Q: The target is a transcription initiation protein, possibly just one domain of it.

Target sequence: MSGVRFPPPAPRLFRSSALTPLPKRRAIAHAAGMTKYLISFPSAAMQVSPEDLPAVGDAARAVIEEAKAAGVYVFGGGIHEGVAPVRVSADGAVSAEIYPGSHLDGGFTVLELPSRDAAIAWSRKMATACQCDQELREFMYDPAS

Starting minibinder: PDIREIIFEFIDLIREARELNSSGSNSPSSRRQRRQIERQYRELERRLRRYERNDSDIDWWDLIIIMQLMREMRSLLSQ

A model of the two together, with the target as the first chain:
């Protein structure tokens, strides 16, 4: 999983002399029953004719804007297929050979939602816009996030 | 903006390549057209790279679309 790196919860409120930070937005959302979900599709799933791709892009952007307006959007991005992935070892070695079966590509959207049913509903909106099925995964709660 | 122009030019070039491939022709004029399509594709790739280097407001949906178009074009050219 590429993406956001969060600091460890070291500024947790044991007060070893550090300032007490305000609660993170994510901790507040979890207390309200919100969970992060990953909605994704691999590039090969998008079997749209070239002529229709601009309309697909417009429709997908509209769903993302709807999610932003509803306050549930966390992150979205596409894996850049023009940049080869690498495997990095603790000793600093960099290999072009990634783990078998770990191939990742396509589009990824993270939403924060009150239920799995809500996540399925948003996945349906994305599937309609992208004209391909969406894979839905649920993140475990992490107070450090 | 500029990225939408690149997208539409890719689509037009794909249409030309599809028509050429479906003809089945290997005439001298068909081979010249294929070379012209290949030159235009390389120019589009160069414009895309310049766009990526210089554009701080990148819409990643447009980039996803372009990656799909490039996959289709590579398939057509490798026929």
């Amino acid at each position: 999983m590429s993406g956001v790196r969060f600091p460890p919860p070291a500024p947790r409120l044991f007060r070893s002399s550090a300032l007490t930070p305000l609660p993170k937005r994510r901790a507040i959302a979890h207390a309200a029953g919100m969970t992060k979900y990953l909605i994704s599709f691999p590039s090969a799933a998008m079997q749209v004719s070239p002529e229709d791709l601009p309309a697909v892009g417009d429709a997908a952007r509209a769903v993302i804007e709807e999610a932003k307006a509803a306050g549930v959007y966390v992150f979205g991005g596409g894996i850049h297929e023009g940049v080869a992935p690498v495997r990095v070892s603790a000793d600093g070695a960099v290999s072009a050979e990634i783990y078998p079966g770990s191939h990742l590509d396509g589009g990824f959207t993270v939403l924060e939602l009150p239920s799995r049913d809500a996540a399925i509903a948003w996945s349906r909106k994305m599937a309609t816009a992208c004209q391909c099925d969406q894979e839905l995964r649920e993140f475990m709660y992490d107070p450090a996030s | 903006p500029d990225i939408r122009e690149i997208i539409f030019e890719f689509i037009d070039l794909i249409r030309e390549a599809r028509e050429l491939n479906s003809s089945g022709s290997n005439s001298p004029s068909s081979r010249r057209q294929r070379r012209q399509i290949e030159r235009q594709y390389r120019e589009l790739e160069r414009r895309l790279r310049r766009y990526e280097r210089n554009d701080s407001d990148i819409d990643w949906w447009d980039l996803i679309i372009i990656m799909q178009l490039m996959r289709e074009m590579r398939s057509l050219l490798s026929q």

A: However plausible, the structures and binding effects discussed here are computed, not measured.

Q: Is the Met67Gln variant worse at binding than the starting design?

A: No, it's predicted to be better, and becomes the working design. In the binder's third helix, Met67 rests against target His80 and Glu81. Glutamine keeps the Glu81 contact and hydrogen-bonds to the backbone of Ile79 and Glu81, suggesting that this loop offers polar partners methionine cannot use.

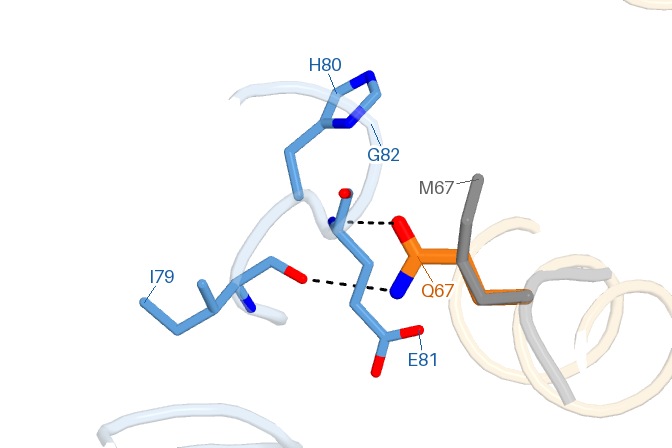
Met67Gln beside target Ile79 to Gly82, with the old side chain gray, the new one orange and target residues blue. Only one of the repeated predictions is pictured each time, with dashes for its possible hydrogen bonds; some don't hold up in repeat predictions, and the text doesn't count them.

Q: Does Arg15Pro/Arg18Phe reduce the binder's hold?

A: Yes, the predicted hold is reduced. Both first-helix arginines form salt bridges with target Glu51, and neither replacement makes steady contact. Proline may also distort the helix.

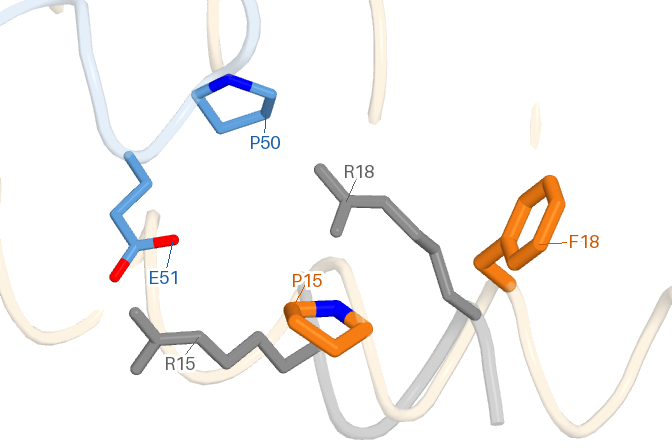
Arg15Pro/Arg18Phe with target Pro50 and Glu51.

Q: If we swap in Trp60His/Trp61Val/Asp62Gln/Ile64Ser, does the binder hold on differently?

A: Yes, it's expected to lose much of its hold. These residues open the third helix. Trp60 and Ile64 cover the target's glycine-rich strand, Asp62 pairs with target Arg61, and Trp61 nestles among target Phe41, Ala60, Arg61, Met126 and Cys130. The variant cannot be placed reliably, perhaps because so much nonpolar surface disappears.

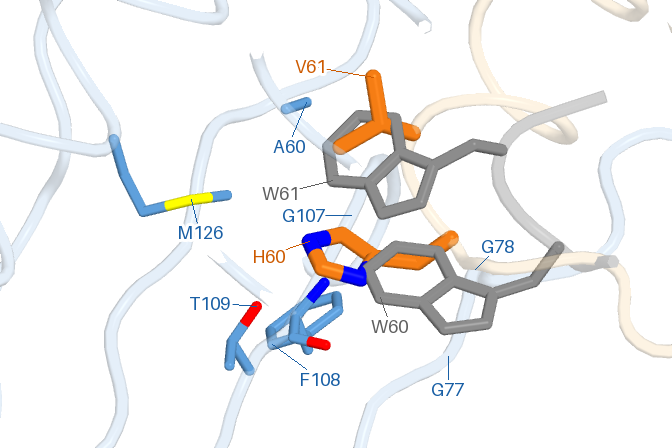
Trp60His and Trp61Val with target Ala60, Gly77, Gly78, Phe108 and Met126.

Q: Evaluate Arg15His/Gln67Ile against the working design.

A: It probably underperforms, by a large computed margin. His15 trades the salt bridge with target Glu51 for a hydrogen bond and packing. Ile67 still touches target Glu81 but cannot hydrogen-bond to the loop's backbone, a plausible cost, though the substitutions aren't separated.

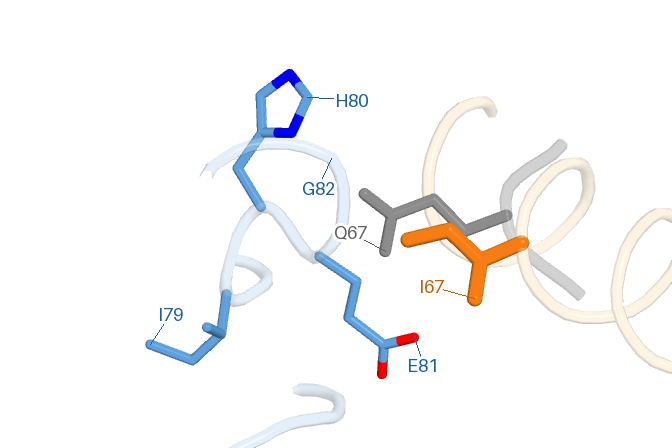
Gln67Ile with target Ile79, His80, Glu81 and Gly82.

Q: Is Ile11Tyr/Ile14Glu worse at binding?

A: Yes, far worse in the prediction. Both first-helix isoleucines lie against target Pro50, and Ile11 also reaches Glu51 and Pro54. No dependable binding arrangement emerges for the variant. A bulky ring and a negative charge may fit poorly against prolines beside a glutamate.

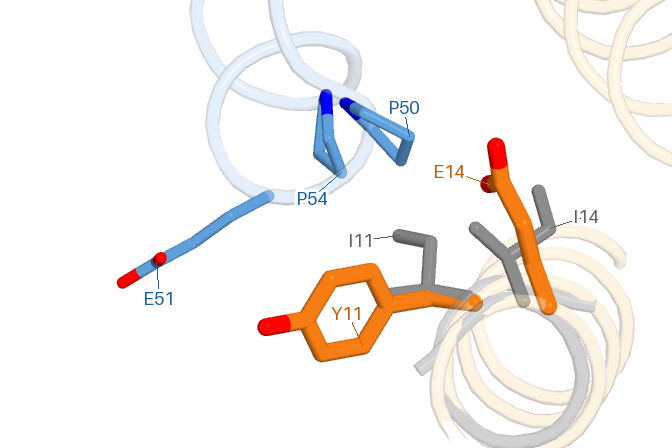
Ile11Tyr/Ile14Glu with target Pro50, Glu51 and Pro54.

Q: Does Phe8Tyr/Gln67Ala/Gln68His/Leu69Arg weaken the hold?

A: Yes, the predicted hold drops sharply. Originally, Phe8 touches target Pro54, Gln67 bonds to the loop, Gln68 bonds to the backbone of target Ser43 while contacting Met46 and Leu53, and Leu69 covers target Pro50 and Leu53. The variant's placement is too uncertain to show which change matters.

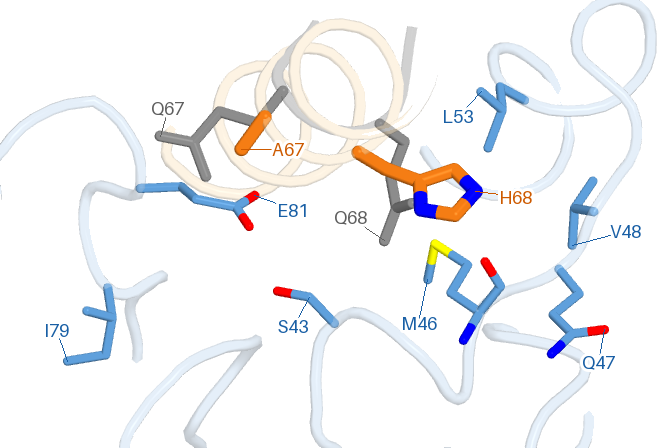
Gln67Ala and Gln68His with target Ser43, Met46, Leu53, Ile79 and Glu81.

Q: With Ile11Met/Asp62His, does the binder hold on differently?

A: Yes, it's modelled as holding much less well. Met11 loses target Pro50, and His62 only grazes target Arg61, giving up the salt bridge. Binder Phe8 and Arg15 lose contacts too, suggesting that the first helix sits differently.

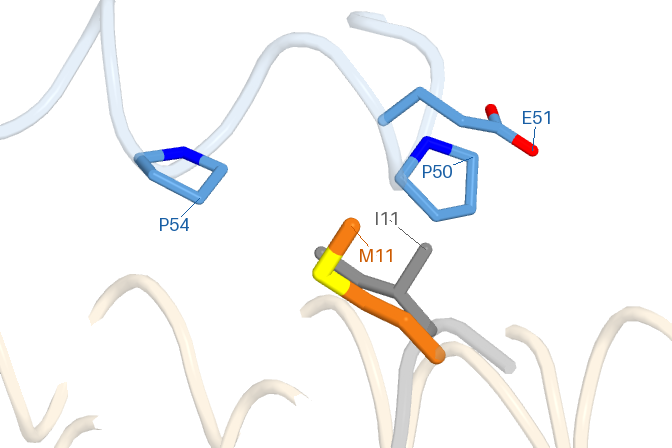
Ile11Met with target Pro50, Glu51 and Pro54.

Q: How does Ile11Glu/Arg15Gln/Gln68Asn/Leu69Ile compare?

A: It's predicted to fall far behind. Glu11 retains only target Pro50, and both salt bridges to target Glu51 vanish. Ile69 keeps leucine's contacts, but the shorter Asn68 loses target Ser43 and Leu53. Binder Arg71 picks up the Ser43 bond, apparently without making up the difference.

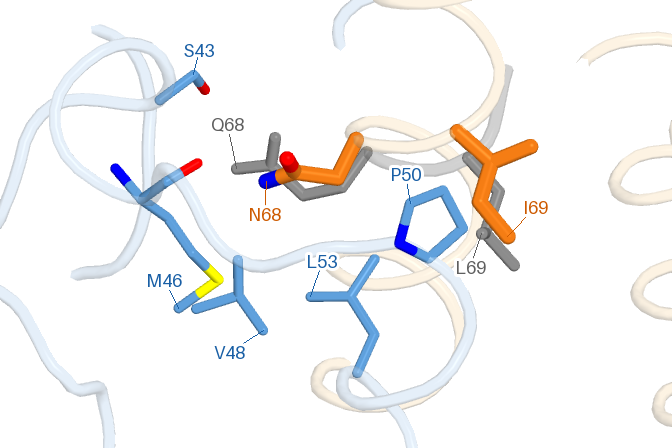
Gln68Asn and Leu69Ile with target Ser43, Met46, Val48, Pro50 and Leu53.

Q: Is Phe8Tyr alone worse at binding?

A: No, the two are predicted to be comparable, so Phe8 stays. Either ring lies against target Pro54 from the first helix, and the hydroxyl adds no evident interaction.

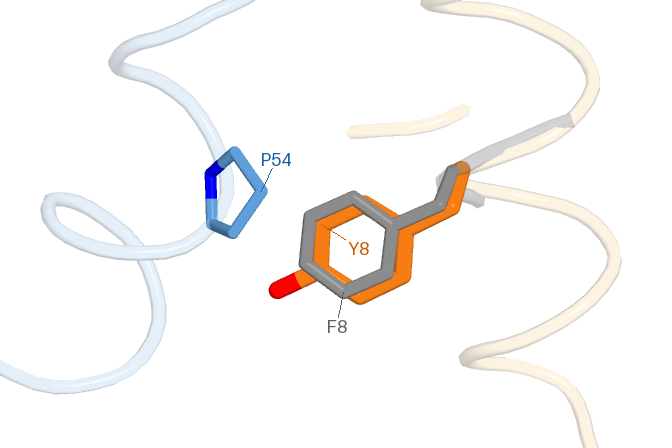
Phe8Tyr with target Pro54.

Q: Does Leu69Thr/Glu72Arg loosen the hold?

A: No, the computed hold is about the same, and neither is kept. In the third helix, Thr69 gives up most of leucine's packing. Where Glu72 only brushes target Pro50, arginine hydrogen-bonds to the backbone of target Met46 and Val48. Gain and loss may cancel.

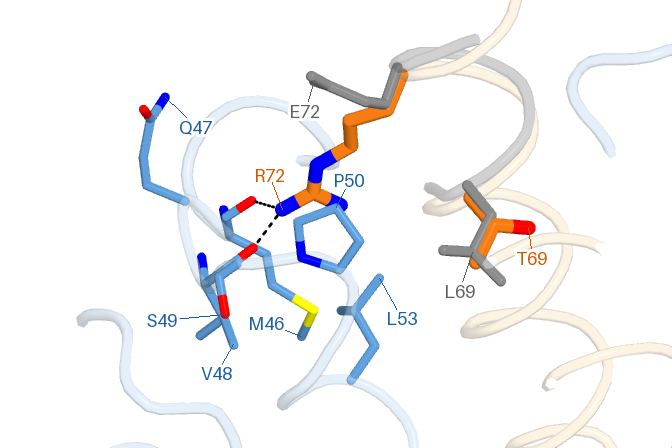
Leu69Thr/Glu72Arg with target Met46, Val48, Pro50 and Leu53.

Q: If we introduce Asp59Asn/Asp62Tyr, does the hold change?

A: Yes, a large loss is predicted. Asp59, in the loop before the third helix, and Asp62 both form salt bridges with target Arg61. Asn59 merely touches it, while Tyr62 contacts target Gly57 and hydrogen-bonds to Asp58. Neutral contacts seem a poor exchange for charge pairing here.

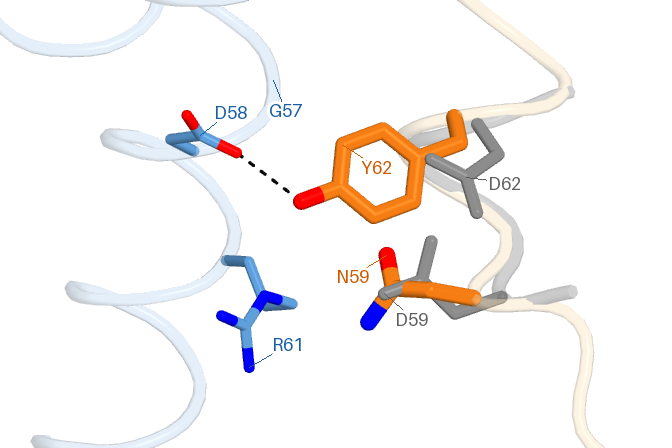
Asp59Asn/Asp62Tyr with target Gly57, Asp58 and Arg61.

Q: Evaluate Phe8Gln/Glu72Gln against the working design.

A: It probably outperforms it in the prediction, and becomes the working design. Gln8 lets go of target Pro54, while Gln72 settles against target Pro50 and hydrogen-bonds to the backbone of Val48. An amide can donate to a backbone carbonyl, unlike charged glutamate, which may explain the gain, though neither substitution is tested alone.

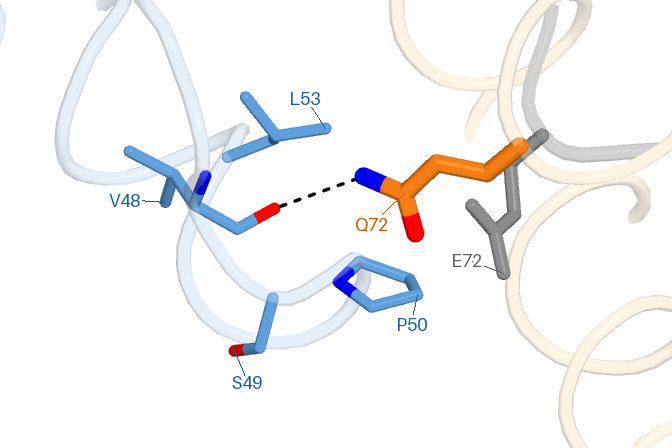
Glu72Gln with target Val48, Ser49, Pro50 and Leu53.

Q: Is Glu52Lys/Ile65Phe worse at binding?

A: Yes, it's expected to be much worse. Second-helix position 52 hardly reaches target His80 either way. In the third helix, Phe65 adds target Met46 and Val56 to isoleucine's partners, Leu53 and Gly57, but binder Gln68 loses its packing. The ring may crowd its neighbor out.

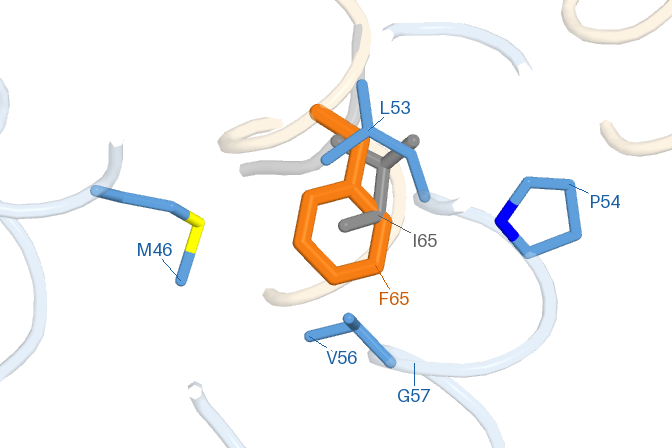
Ile65Phe with target Met46, Leu53, Pro54, Val56 and Gly57.

Q: Does Ile11Val reduce the hold?

A: No, the predicted hold is essentially unaffected, and Ile11 stays. Valine, smaller but similarly branched, still meets target Pro50, Glu51 and Pro54, and binder Ile7 now reaches Pro54 too.

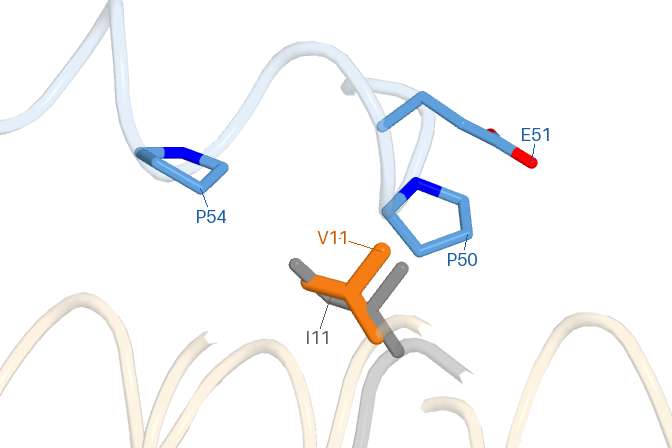
Ile11Val with target Pro50, Glu51 and Pro54.

Q: If we swap in Gln40Glu, does the binder hold on differently?

A: Not really; it's modelled much as before and isn't adopted. Neither side chain at this second-helix position makes lasting contact with the target.

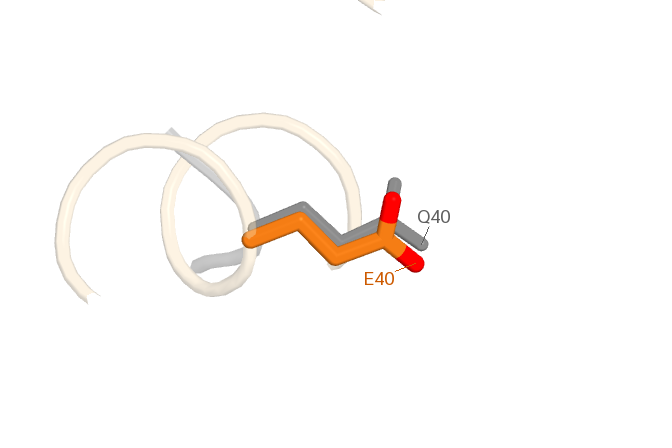
Gln40Glu, with no target residue near enough to draw.

Q: How does Ile11Val/Arg15Met measure up?

A: It's predicted to match the working design, which stands. Val11 keeps isoleucine's partners, and Met15 lies against target Glu51 without a salt bridge. Since valine alone is also neutral, that bridge appears dispensable, at least with binder Arg18 present.

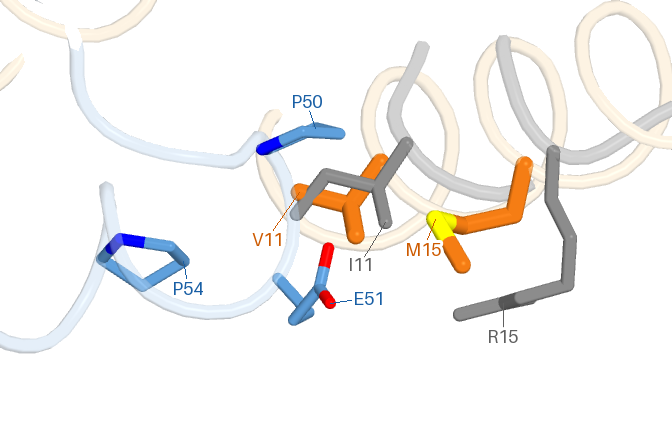
Ile11Val/Arg15Met with target Pro50, Glu51 and Pro54.

Q: Is Ile11Met/Asp62Met/Gln67Met/Gln68Asn worse at binding?

A: Yes, predicted binding is far worse. Met11 keeps only target Pro54, Met62 drops the salt bridge to target Arg61, and Met67 forfeits the loop hydrogen bonds. Asn68 bonds to the backbone of target Met46 instead of Ser43. Several losses probably add up.

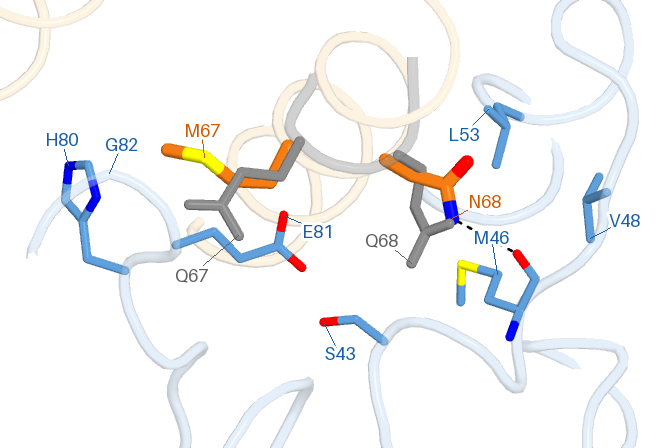
Gln67Met and Gln68Asn with target Ser43, Met46, Leu53, His80 and Glu81.

Q: Does Ile11Val/Ile14Val/Trp60Glu/Ile65Val weaken the hold?

A: No, the predicted hold becomes firmer, and all four are kept. The valines retain target Pro50, Pro54 and Leu53 between them. Glu60 touches only target Gly77, where tryptophan spans Gly76 to Gly78. Binder Ile7 gains target Pro54, and binder Arg74 pairs with target Glu81. Smaller side chains may let the helices settle better, but the contacts don't clearly explain the gain.

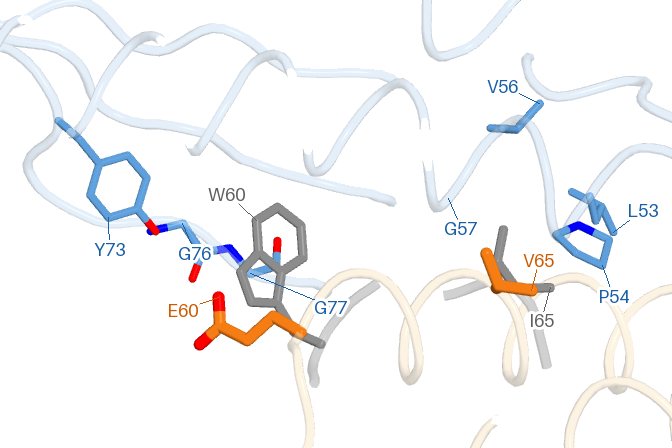
Trp60Glu and Ile65Val with target Leu53, Gly57, Gly76 and Gly77.

Q: Which design is best overall?

A: That variant, which is predicted to bind far better than the start. It carries Phe8Gln/Ile11Val/Ile14Val/Trp60Glu/Ile65Val/Met67Gln/Glu72Gln.

Final sequence: PDIREIIQEFVDLVREARELNSSGSNSPSSRRQRRQIERQYRELERRLRRYERNDSDIDEWDLIVIQQLMRQMRSLLSQ

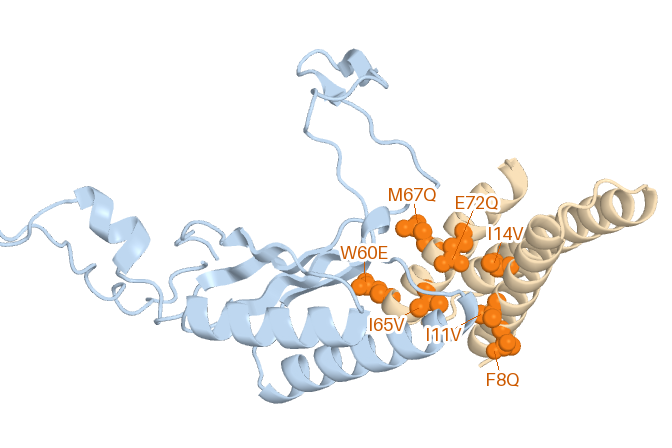
The final complex, with the target pale blue, the binder pale orange and side chains differing from the start as orange spheres.

Q: What does this target want from a binder?

A: The predictions favor compact nonpolar side chains at binder positions 11, 14, 65 and 69, against target Pro50, Leu53 and Pro54. Trp61 is the likely anchor near target Phe41 and Met126, though it is never changed alone, while Trp60 and Phe8 appear replaceable.

They also favor glutamines at 67, 68 and 72 that bond to the target's backbone, with only Gln67's benefit shown in isolation. Aspartates at 59 and 62 suit target Arg61, and arginines suit target Glu51 and Glu81, although methionine serves at 15.

On the evidence of combined substitutions, they disfavor bulky rings at 11 or 65, negative charge at 11 or 14, shortening Gln68, and stripping the charges that face target Arg61 or Glu51.